Interviewer: The target is a bacterial HTH marR-type domain-containing protein, with this sequence: MSEPPPEPTSIGTWAKRYYYANRAAVEAVLRPHGLGSTQWAVLYELTTSGPTSQRDLGRVLHIERASLSGVVATLVRKGLVEQTPSETDQRQRLVMLTDAGRSVWKKLPDPFAEVRTVALEGVDAGEVATAIRVLERATAQVERHSFG

The starting nanobody, numbered sequentially along its chain, is: QVQLVESGGGPVEAGGSLRLSCAASGRTFSDYNVAWFRQAPGKEREFLSVLKGLILSTSIADSVKGRFTMSRDPAKITVYLQMNGLKPEDTAVYYCAAVDPNSMYSLRDPDNYKDWGQGTQVTVSS

Backbone model:
Amino acid sequence: MSEPPPEPTSIGTWAKRYYYANRAAVEAVLRPHGLGSTQWAVLYELTTSGPTSQRDLGRVLHIERASLSGVVATLVRKGLVEQTPSETDQRQRLVMLTDAGRSVWKKLPDPFAEVRTVALEGVDAGEVATAIRVLERATAQVERHSFG
Amino acid sequence: QVQLVESGGGPVEAGGSLRLSCAASGRTFSDYNVAWFRQAPGKEREFLSVLKGLILSTSIADSVKGRFTMSRDPAKITVYLQMNGLKPEDTAVYYCAAVDPNSMYSLRDPDNYKDWGQGTQVTVSS
């Protein structure tokens, strides 16, 4: 007589739970600074890559066009970014940091580093590396596989 | 600190393709910023692409957009630069560079990278 193996705890369930916990924590770190996580992501992209079109921002950050437009408008209203016509394509507007945006950015904490420190306190580095490897490999195998 | 080793360079005819590899030892690339630069004789290092580990996004220089793509092997600590439609002006030493996930600086500036490979030569003949 054999029992079926116990159903394993889904890594997908815990990946999703951690994603939302992490996002909420990042939002909490940013809240005293008057920023949302999407606003932070735009400032991050402009800092690390320089002036960027809204189209490219949406693509790189995986943000829908309408949502991104609202975020950029808010950052413009806050004086943190500005838009200028692209020299190479007049139909595109480049989003870039203002001096005020650069000044705010320099004062911000790194919210991902802060949350990571809390999340991984007491967790062995080898276990962290294993978890990352498992999730990356599983994601790639699912993406490559043809599910009818 | 990570040690980086580029490979995959060599001679190639104009219009051809190459895939460069950058292998790391000592640490994973999972959250590091990893970039490709090149340096032609007598010129300064030119930014080509960066994979931003924190958000898993890729940025590519306009000069090579549409011809070069960057990717990584999730089962290995290796990143790749796929180069298509190669031209003689792509002849250069190609370097990979890495910096920890401190994301407060421009990643297009080679001075903001701490770890560099020794480079791999790409030579594109007419």

Designer: All structures and outcomes here are computed by prediction, not measured.

Interviewer: The first design changes the binder's CDR3, Ser103 to Arg and Leu107 to Tyr. What happens?

Designer: Ser103 grazes target Tyr44 and Thr48, while Leu107 packs against Thr48 and shares a backbone hydrogen bond with it. The design scores far below the start, which remains the running best. No reliable binding pose emerges. The larger side chains may not fit, but either could be responsible.

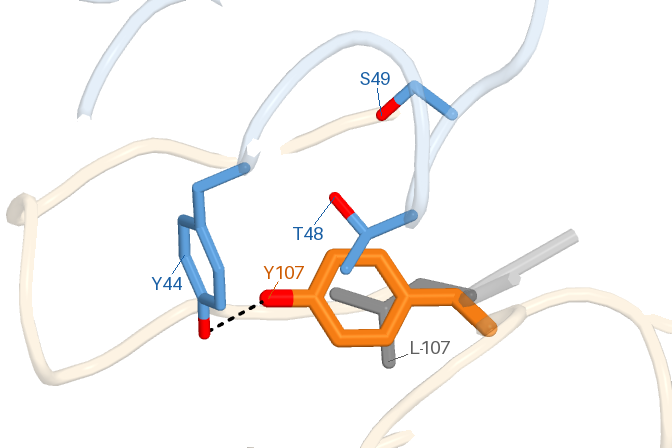
Leu107 to Tyr near target Tyr44, Thr48 and Ser49, with the old side chain gray, the new one orange and target residues blue. Each close-up shows one of several predicted models, with close polar atoms joined by dashes; the description keeps to bonds found in a majority of the models.

Interviewer: What about Ile55 to Phe in CDR2, with Met104 to Arg in CDR3?

Designer: Ile55 rests on target Tyr44, and Met104 on target Trp105 and Asp110. Predicted binding is far tighter, and this becomes the running best. Phe55 reaches target Trp40, Ala41, Tyr44, Leu61 and Phe112, a largely hydrophobic patch suited to an aromatic ring. Arg104 still packs on target Trp105 and adds hydrogen bonds to its backbone and that of target Leu108. Either edit could drive the gain.

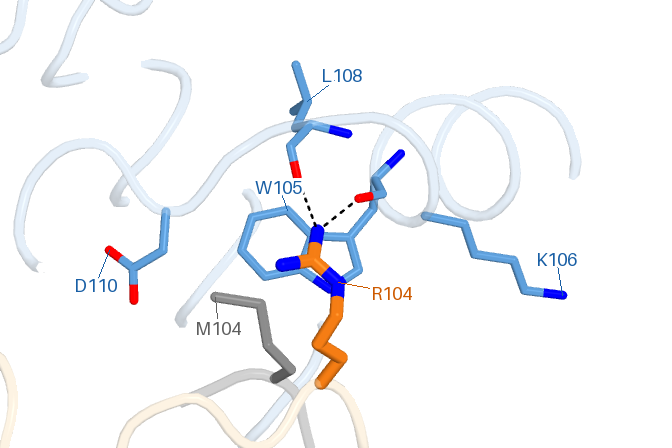
Met104 to Arg beside target Trp105, Leu108 and Asp110.

Interviewer: And Lys52 to Gly with Leu107 to Thr?

Designer: Lys52, in CDR2, forms a salt bridge with target Glu45, hydrogen-bonds to Thr48 and Ser49, and touches Tyr44. Leu107 holds target Thr48. The pair scores far below the running best. Thr107 keeps the backbone bond, but Gly52 makes no lasting contact, so losing lysine's polar network is the likelier cause.

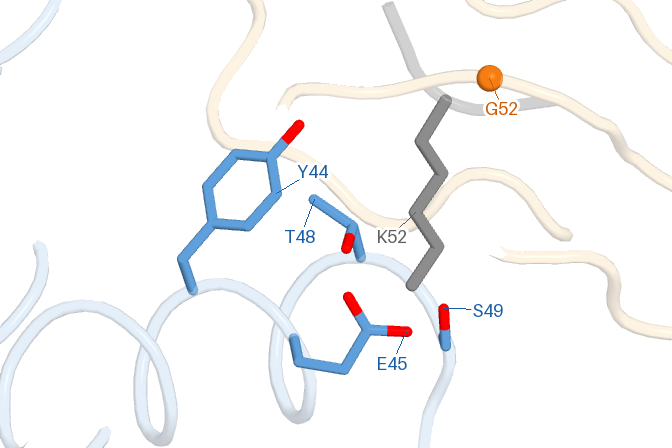
Lys52 to Gly near target Tyr44, Glu45, Thr48 and Ser49.

Interviewer: How do Ser57 to Arg and Ser106 to Leu fare?

Designer: Ser57, in CDR2, hydrogen-bonds to target Glu45 and touches Val60; Ser106, in CDR3, brushes target Thr47 and Thr48. This design is predicted to bind more weakly. Arg57 reaches target Leu61 and the Val60 backbone, and Leu106 meets target Ser49. However, the Glu45 bond goes, and binder Lys52 and Phe55 leave target Tyr44, suggesting that the bulk disturbs neighboring packing.

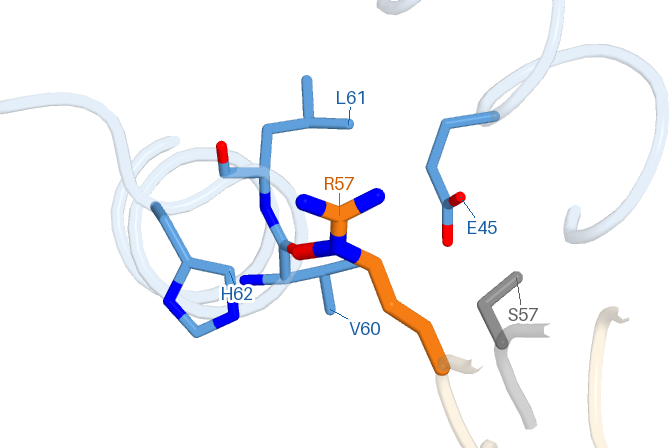
Ser57 to Arg near target Glu45, Val60, Leu61 and His62.

Interviewer: Suppose we take Arg27 to Tyr and Leu54 to Phe?

Designer: Arg27, in CDR1, touches target Ala125, and Leu54, in CDR2, lies against target Trp40, Tyr44 and Phe112. The result scores below the running best. Tyr27 finds no stable partner. Phe54 keeps leucine's partners, but binder Phe55 loses target Trp40 and Phe112, so the adjacent rings may compete for room.

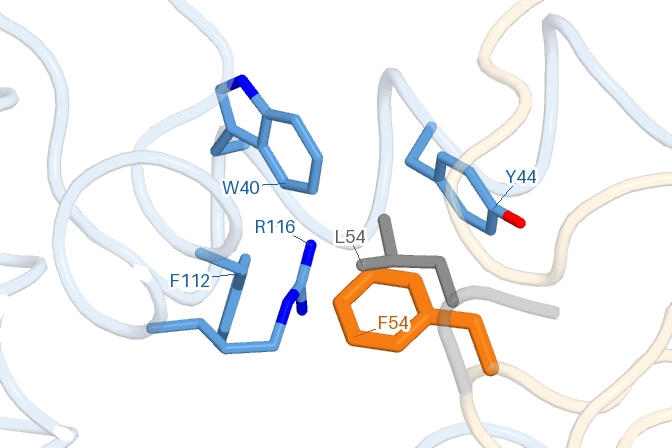
Leu54 to Phe among target Trp40, Tyr44, Phe112 and Arg116.

Interviewer: What comes of Thr58 to Ile and Asn102 to Asp?

Designer: Thr58, in CDR2, only skims target Val60, as Asn102, in CDR3, does target Asp110 and Ala113. The design scores above the running best and replaces it. Ile58 remains peripheral, while Asp102 forms a salt bridge with target Arg116 despite the like charge of target Asp110 nearby. That bridge may help, though its contribution is not isolated.

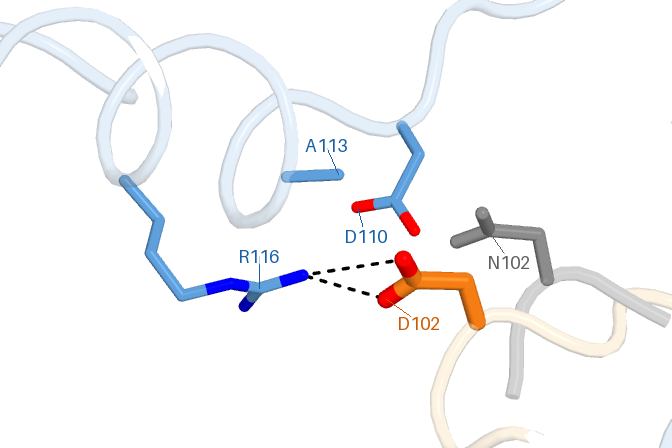
Asn102 to Asp near target Asp110, Ala113 and Arg116.

Interviewer: Now Ser57 to Arg with Asp102 to Glu?

Designer: Ser57 sits against target Val60, and Asp102 pairs with target Arg116. Predicted binding weakens. Glu102 retains the bridge and touches target Ala113. Arg57 again reaches target Leu61, which binder Phe55 now loses, hinting that arginine intrudes on the ring's space.

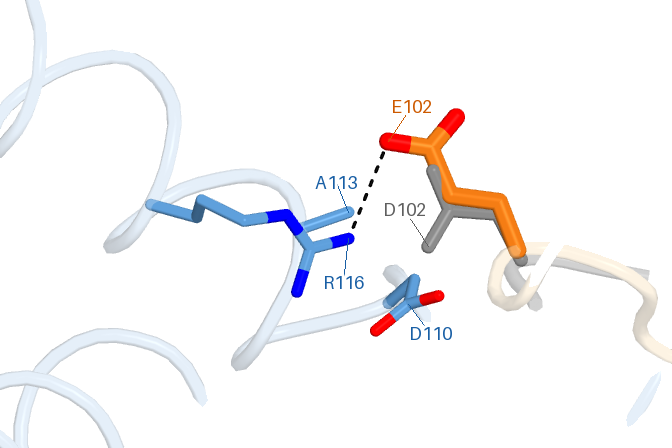
Asp102 to Glu near target Asp110, Ala113 and Arg116.

Interviewer: How about Leu54 to Ile and Phe55 to Arg?

Designer: Together the old residues cover target Trp40, Ala41, Tyr44, Leu61 and Phe112. This pair scores below the running best. Ile54 merely brushes target Arg116, and Arg55 keeps only Tyr44. Early branching and positive charge probably make a poor cover for this hydrophobic surface.

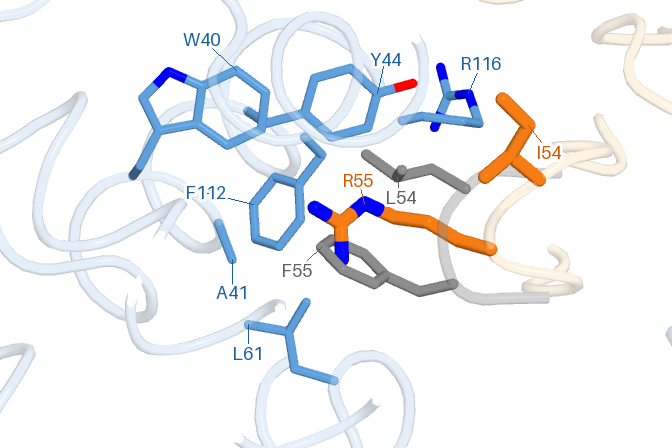
Leu54 to Ile and Phe55 to Arg near target Trp40, Tyr44, Leu61 and Phe112.

Interviewer: And Phe55 to Tyr with Ser57 to Ile?

Designer: Phe55 contacts target Ala41, Tyr44, Leu61 and Phe112, while Ser57 contacts Val60. The design is predicted to bind far more weakly. Ile57 stays on Val60, but Tyr55 keeps only Tyr44 and Phe112, and binder Leu54 loses target Trp40 and Tyr44. The loop seems to sit less snugly, possibly because of isoleucine's bulk.

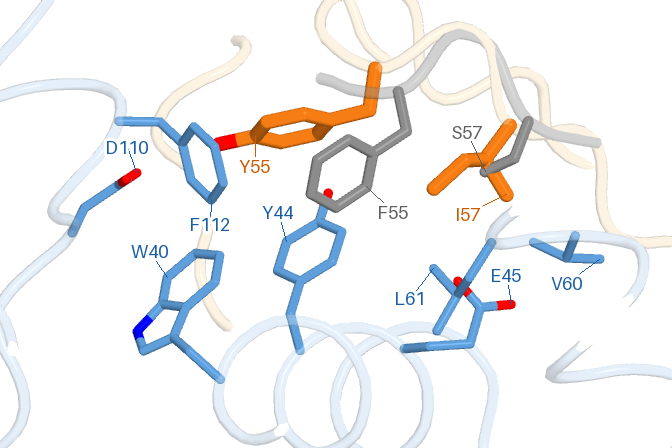
Phe55 to Tyr and Ser57 to Ile near target Trp40, Tyr44, Val60 and Phe112.

Interviewer: What do Phe29 to Trp and Ile58 to Val do?

Designer: Phe29, in CDR1, has no persistent target contact, and Ile58 just grazes target Val60. The design scores about level with the running best, which stays. Trp29 also lacks a partner, and Val58 only skims target Arg59 and Val60, so both probably lie too far out to matter much.

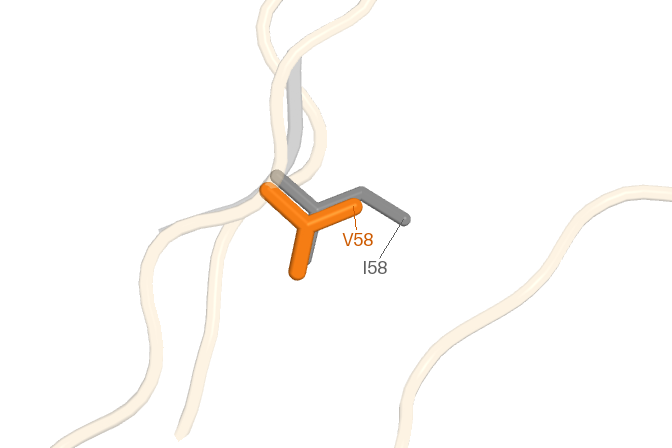
Ile58 to Val, with no target residue close enough to be drawn.

Interviewer: In CDR3, what about Pro101 to Met and Tyr105 to Leu?

Designer: Pro101 lightly touches target Tyr44, and the binder's Tyr105 brushes target Thr47 and Thr48. Predicted binding tightens, so both edits enter the running best. Met101 grazes target Tyr44 and Arg116, and Leu105 keeps the same faint contacts, which leaves the gain unexplained. Removing proline's backbone constraint might let the loop settle differently.

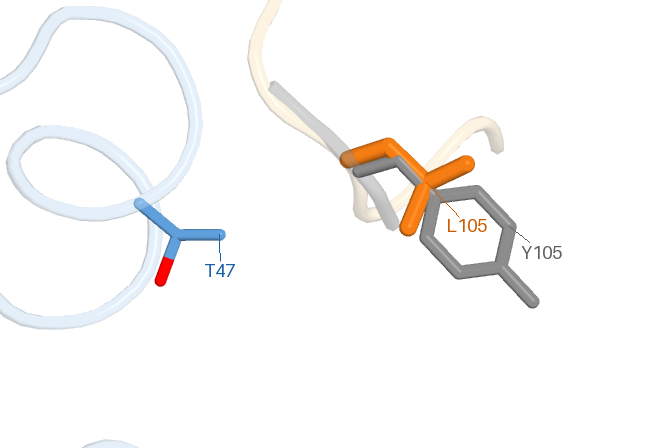
Tyr105 to Leu beside target Thr47.

Interviewer: Then Leu54 to Phe with Asp102 to Ser?

Designer: Leu54 packs against target Trp40, Tyr44 and Phe112, and Asp102 bridges to target Arg116. This one scores below the running best. Phe54 gains no new partner, and Ser102 loses its hold on the target. Serine may be too short to reach Arg116, though Phe54 could share the blame.

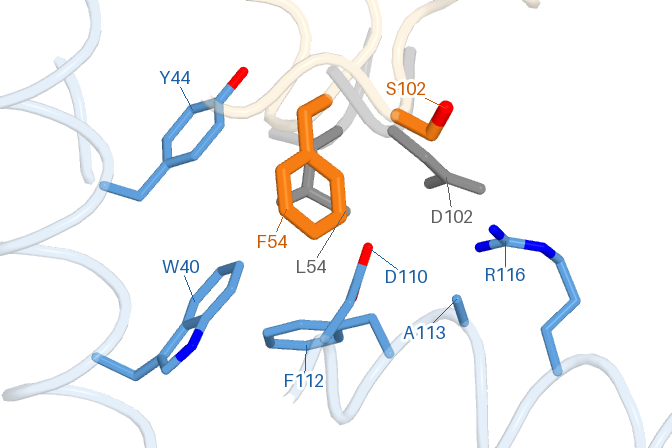
Leu54 to Phe and Asp102 to Ser near target Trp40, Tyr44, Phe112 and Arg116.

Interviewer: What if we take Ser30 to Asn and Asp102 to Asn?

Designer: Ser30, in CDR1, skims target Ile132, and Asp102 lies between target Arg116 and Asp110. Predicted binding is essentially unchanged, and the running best stands. Asn30 also skims Ile132, while Asn102 hydrogen-bonds to Arg116. Relief from Asp110's repulsion may offset the lost salt bridge, which cautions against crediting the earlier gain to charge alone.

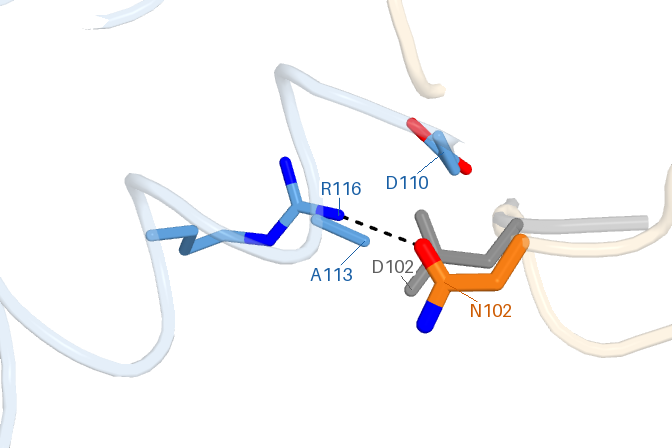
Asp102 to Asn near target Asp110, Ala113 and Arg116.

Interviewer: How does Leu54 to Asn with Arg104 to Ser turn out?

Designer: Leu54 covers target Trp40, Tyr44 and Phe112, and Arg104 bonds to the backbone of target Trp105 and Leu108. The design scores far below the running best. Polar Asn54 retains only Tyr44. Ser104 keeps its packing and its own backbone bond to Trp105, but loses arginine's additional bonds. Both losses plausibly matter.

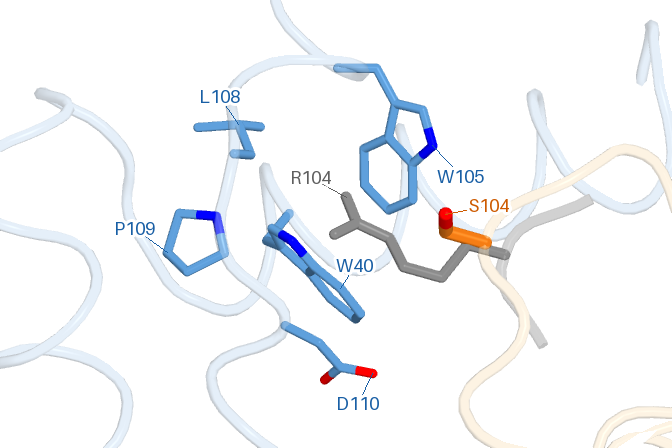
Arg104 to Ser near target Trp40, Trp105, Leu108 and Asp110.

Interviewer: And Phe55 to Tyr with Leu105 to Val?

Designer: Phe55 lies on target Ala41, Tyr44, Leu61 and Phe112, while binder Leu105 brushes target Thr47 and Thr48. The design roughly ties with the running best and is not kept. Tyr55 preserves those contacts and adds target Trp40, and Val105 stays marginal. Binder Arg104 trades bonds to the target backbone for contacts including a salt bridge with target Asp110. Tyrosine thus looks tolerable here, casting more suspicion on Ile57 earlier.

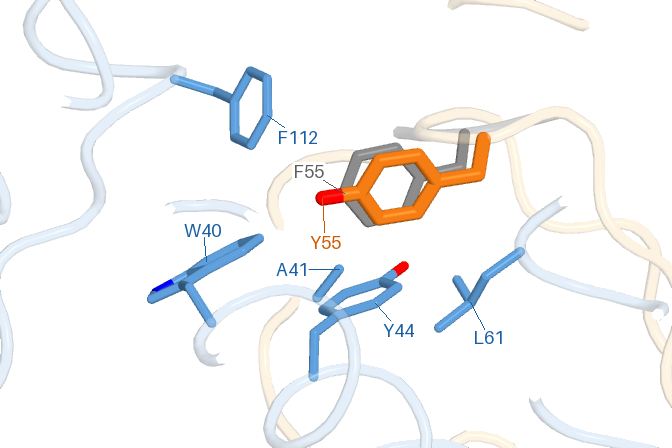
Phe55 to Tyr among target Trp40, Ala41, Tyr44, Leu61 and Phe112.

Interviewer: What about Leu54 to Tyr and Leu107 to Thr?

Designer: Leu54 meets target Trp40, Tyr44 and Phe112, and Leu107 meets target Thr48. Binding is predicted to be weaker. Tyr54 hydrogen-bonds to target Asp110 but leaves Phe112. Thr107 bonds to the Thr48 backbone but no longer packs there. The new polar bonds apparently fail to repay the lost packing.

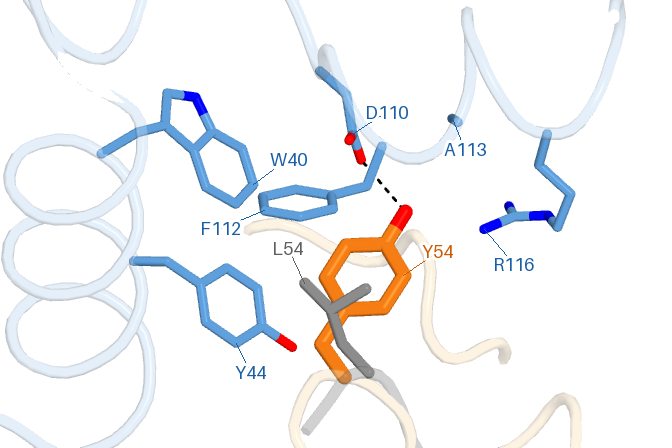
Leu54 to Tyr near target Trp40, Tyr44, Asp110 and Phe112.

Interviewer: How about Ser57 to Lys and Ser106 to Ala?

Designer: Ser57 touches target Val60, and Ser106 skims target Thr47 and Thr48. The pair scores below the running best. Ala106 changes little, while Lys57 adds a hydrogen bond to target His62. Yet binder Phe55 loses target Leu61, and framework Lys65 loses its salt bridge with target Asp56. A larger residue at 57 again seems to unsettle its neighbors.

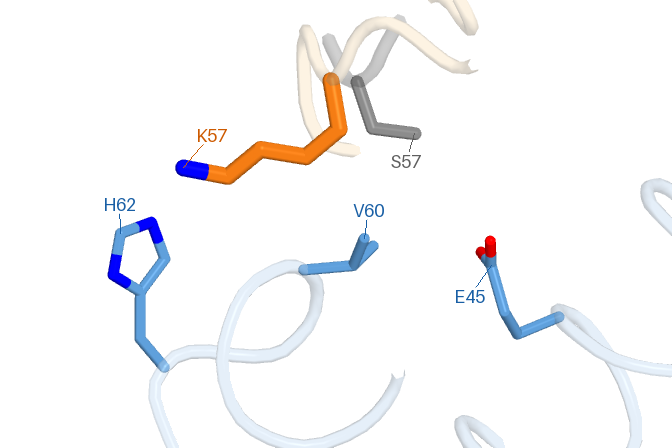
Ser57 to Lys near target Glu45, Val60 and His62.

Interviewer: And Asp102 to Trp with Leu107 to Asn?

Designer: Asp102 pairs with target Arg116, and Leu107 packs and bonds with target Thr48. This design is predicted to bind more weakly. Trp102 spreads across target Phe112, Ala113 and Arg116 without the salt bridge, and Asn107 keeps its Thr48 contacts. Binder Arg104 loses a backbone bond to target Trp105, and binder Arg108 leaves target Ser49, so CDR3 may have shifted.

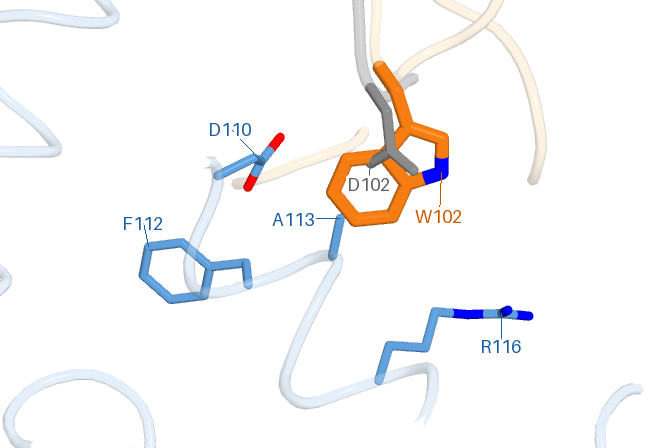
Asp102 to Trp near target Asp110, Phe112, Ala113 and Arg116.

Interviewer: Which design is best overall?

Designer: The one combining Ile55 to Phe, Thr58 to Ile, Pro101 to Met, Asn102 to Asp, Met104 to Arg and Tyr105 to Leu. It scores far above the start, with a confidently predicted interface. Its sequence is: QVQLVESGGGPVEAGGSLRLSCAASGRTFSDYNVAWFRQAPGKEREFLSVLKGLFLSISIADSVKGRFTMSRDPAKITVYLQMNGLKPEDTAVYYCAAVDMDSRLSLRDPDNYKDWGQGTQVTVSS

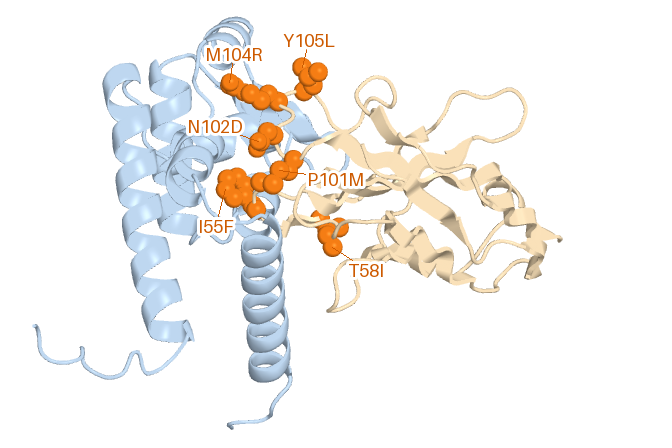
The final complex, with the target pale blue, the binder pale orange and side chains that differ from the start as orange spheres.

Interviewer: So what does this target want from a binder?

Designer: Because the edits come in pairs, individual preferences are inferences. The predictions favor leucine at binder position 54 and an aromatic ring at 55, covering the patch around target Trp40, Tyr44, Leu61 and Phe112. They also favor Lys52 facing target Glu45, Thr48 and Ser49, and a small serine at 57 beside target Val60.

In CDR3, they favor Arg104 against target Trp105 and Leu108, Asp or Asn at 102 facing target Arg116, and Leu107 on target Thr48. Met101 and Leu105 help as a pair, for unclear reasons.

The predictions discourage stripping Lys52 or Arg104, replacing Leu54, putting charge at 55, enlarging 57, or adding bulk at 103 and 107 together. An extra contact often comes with a lower score when neighboring residues lose theirs.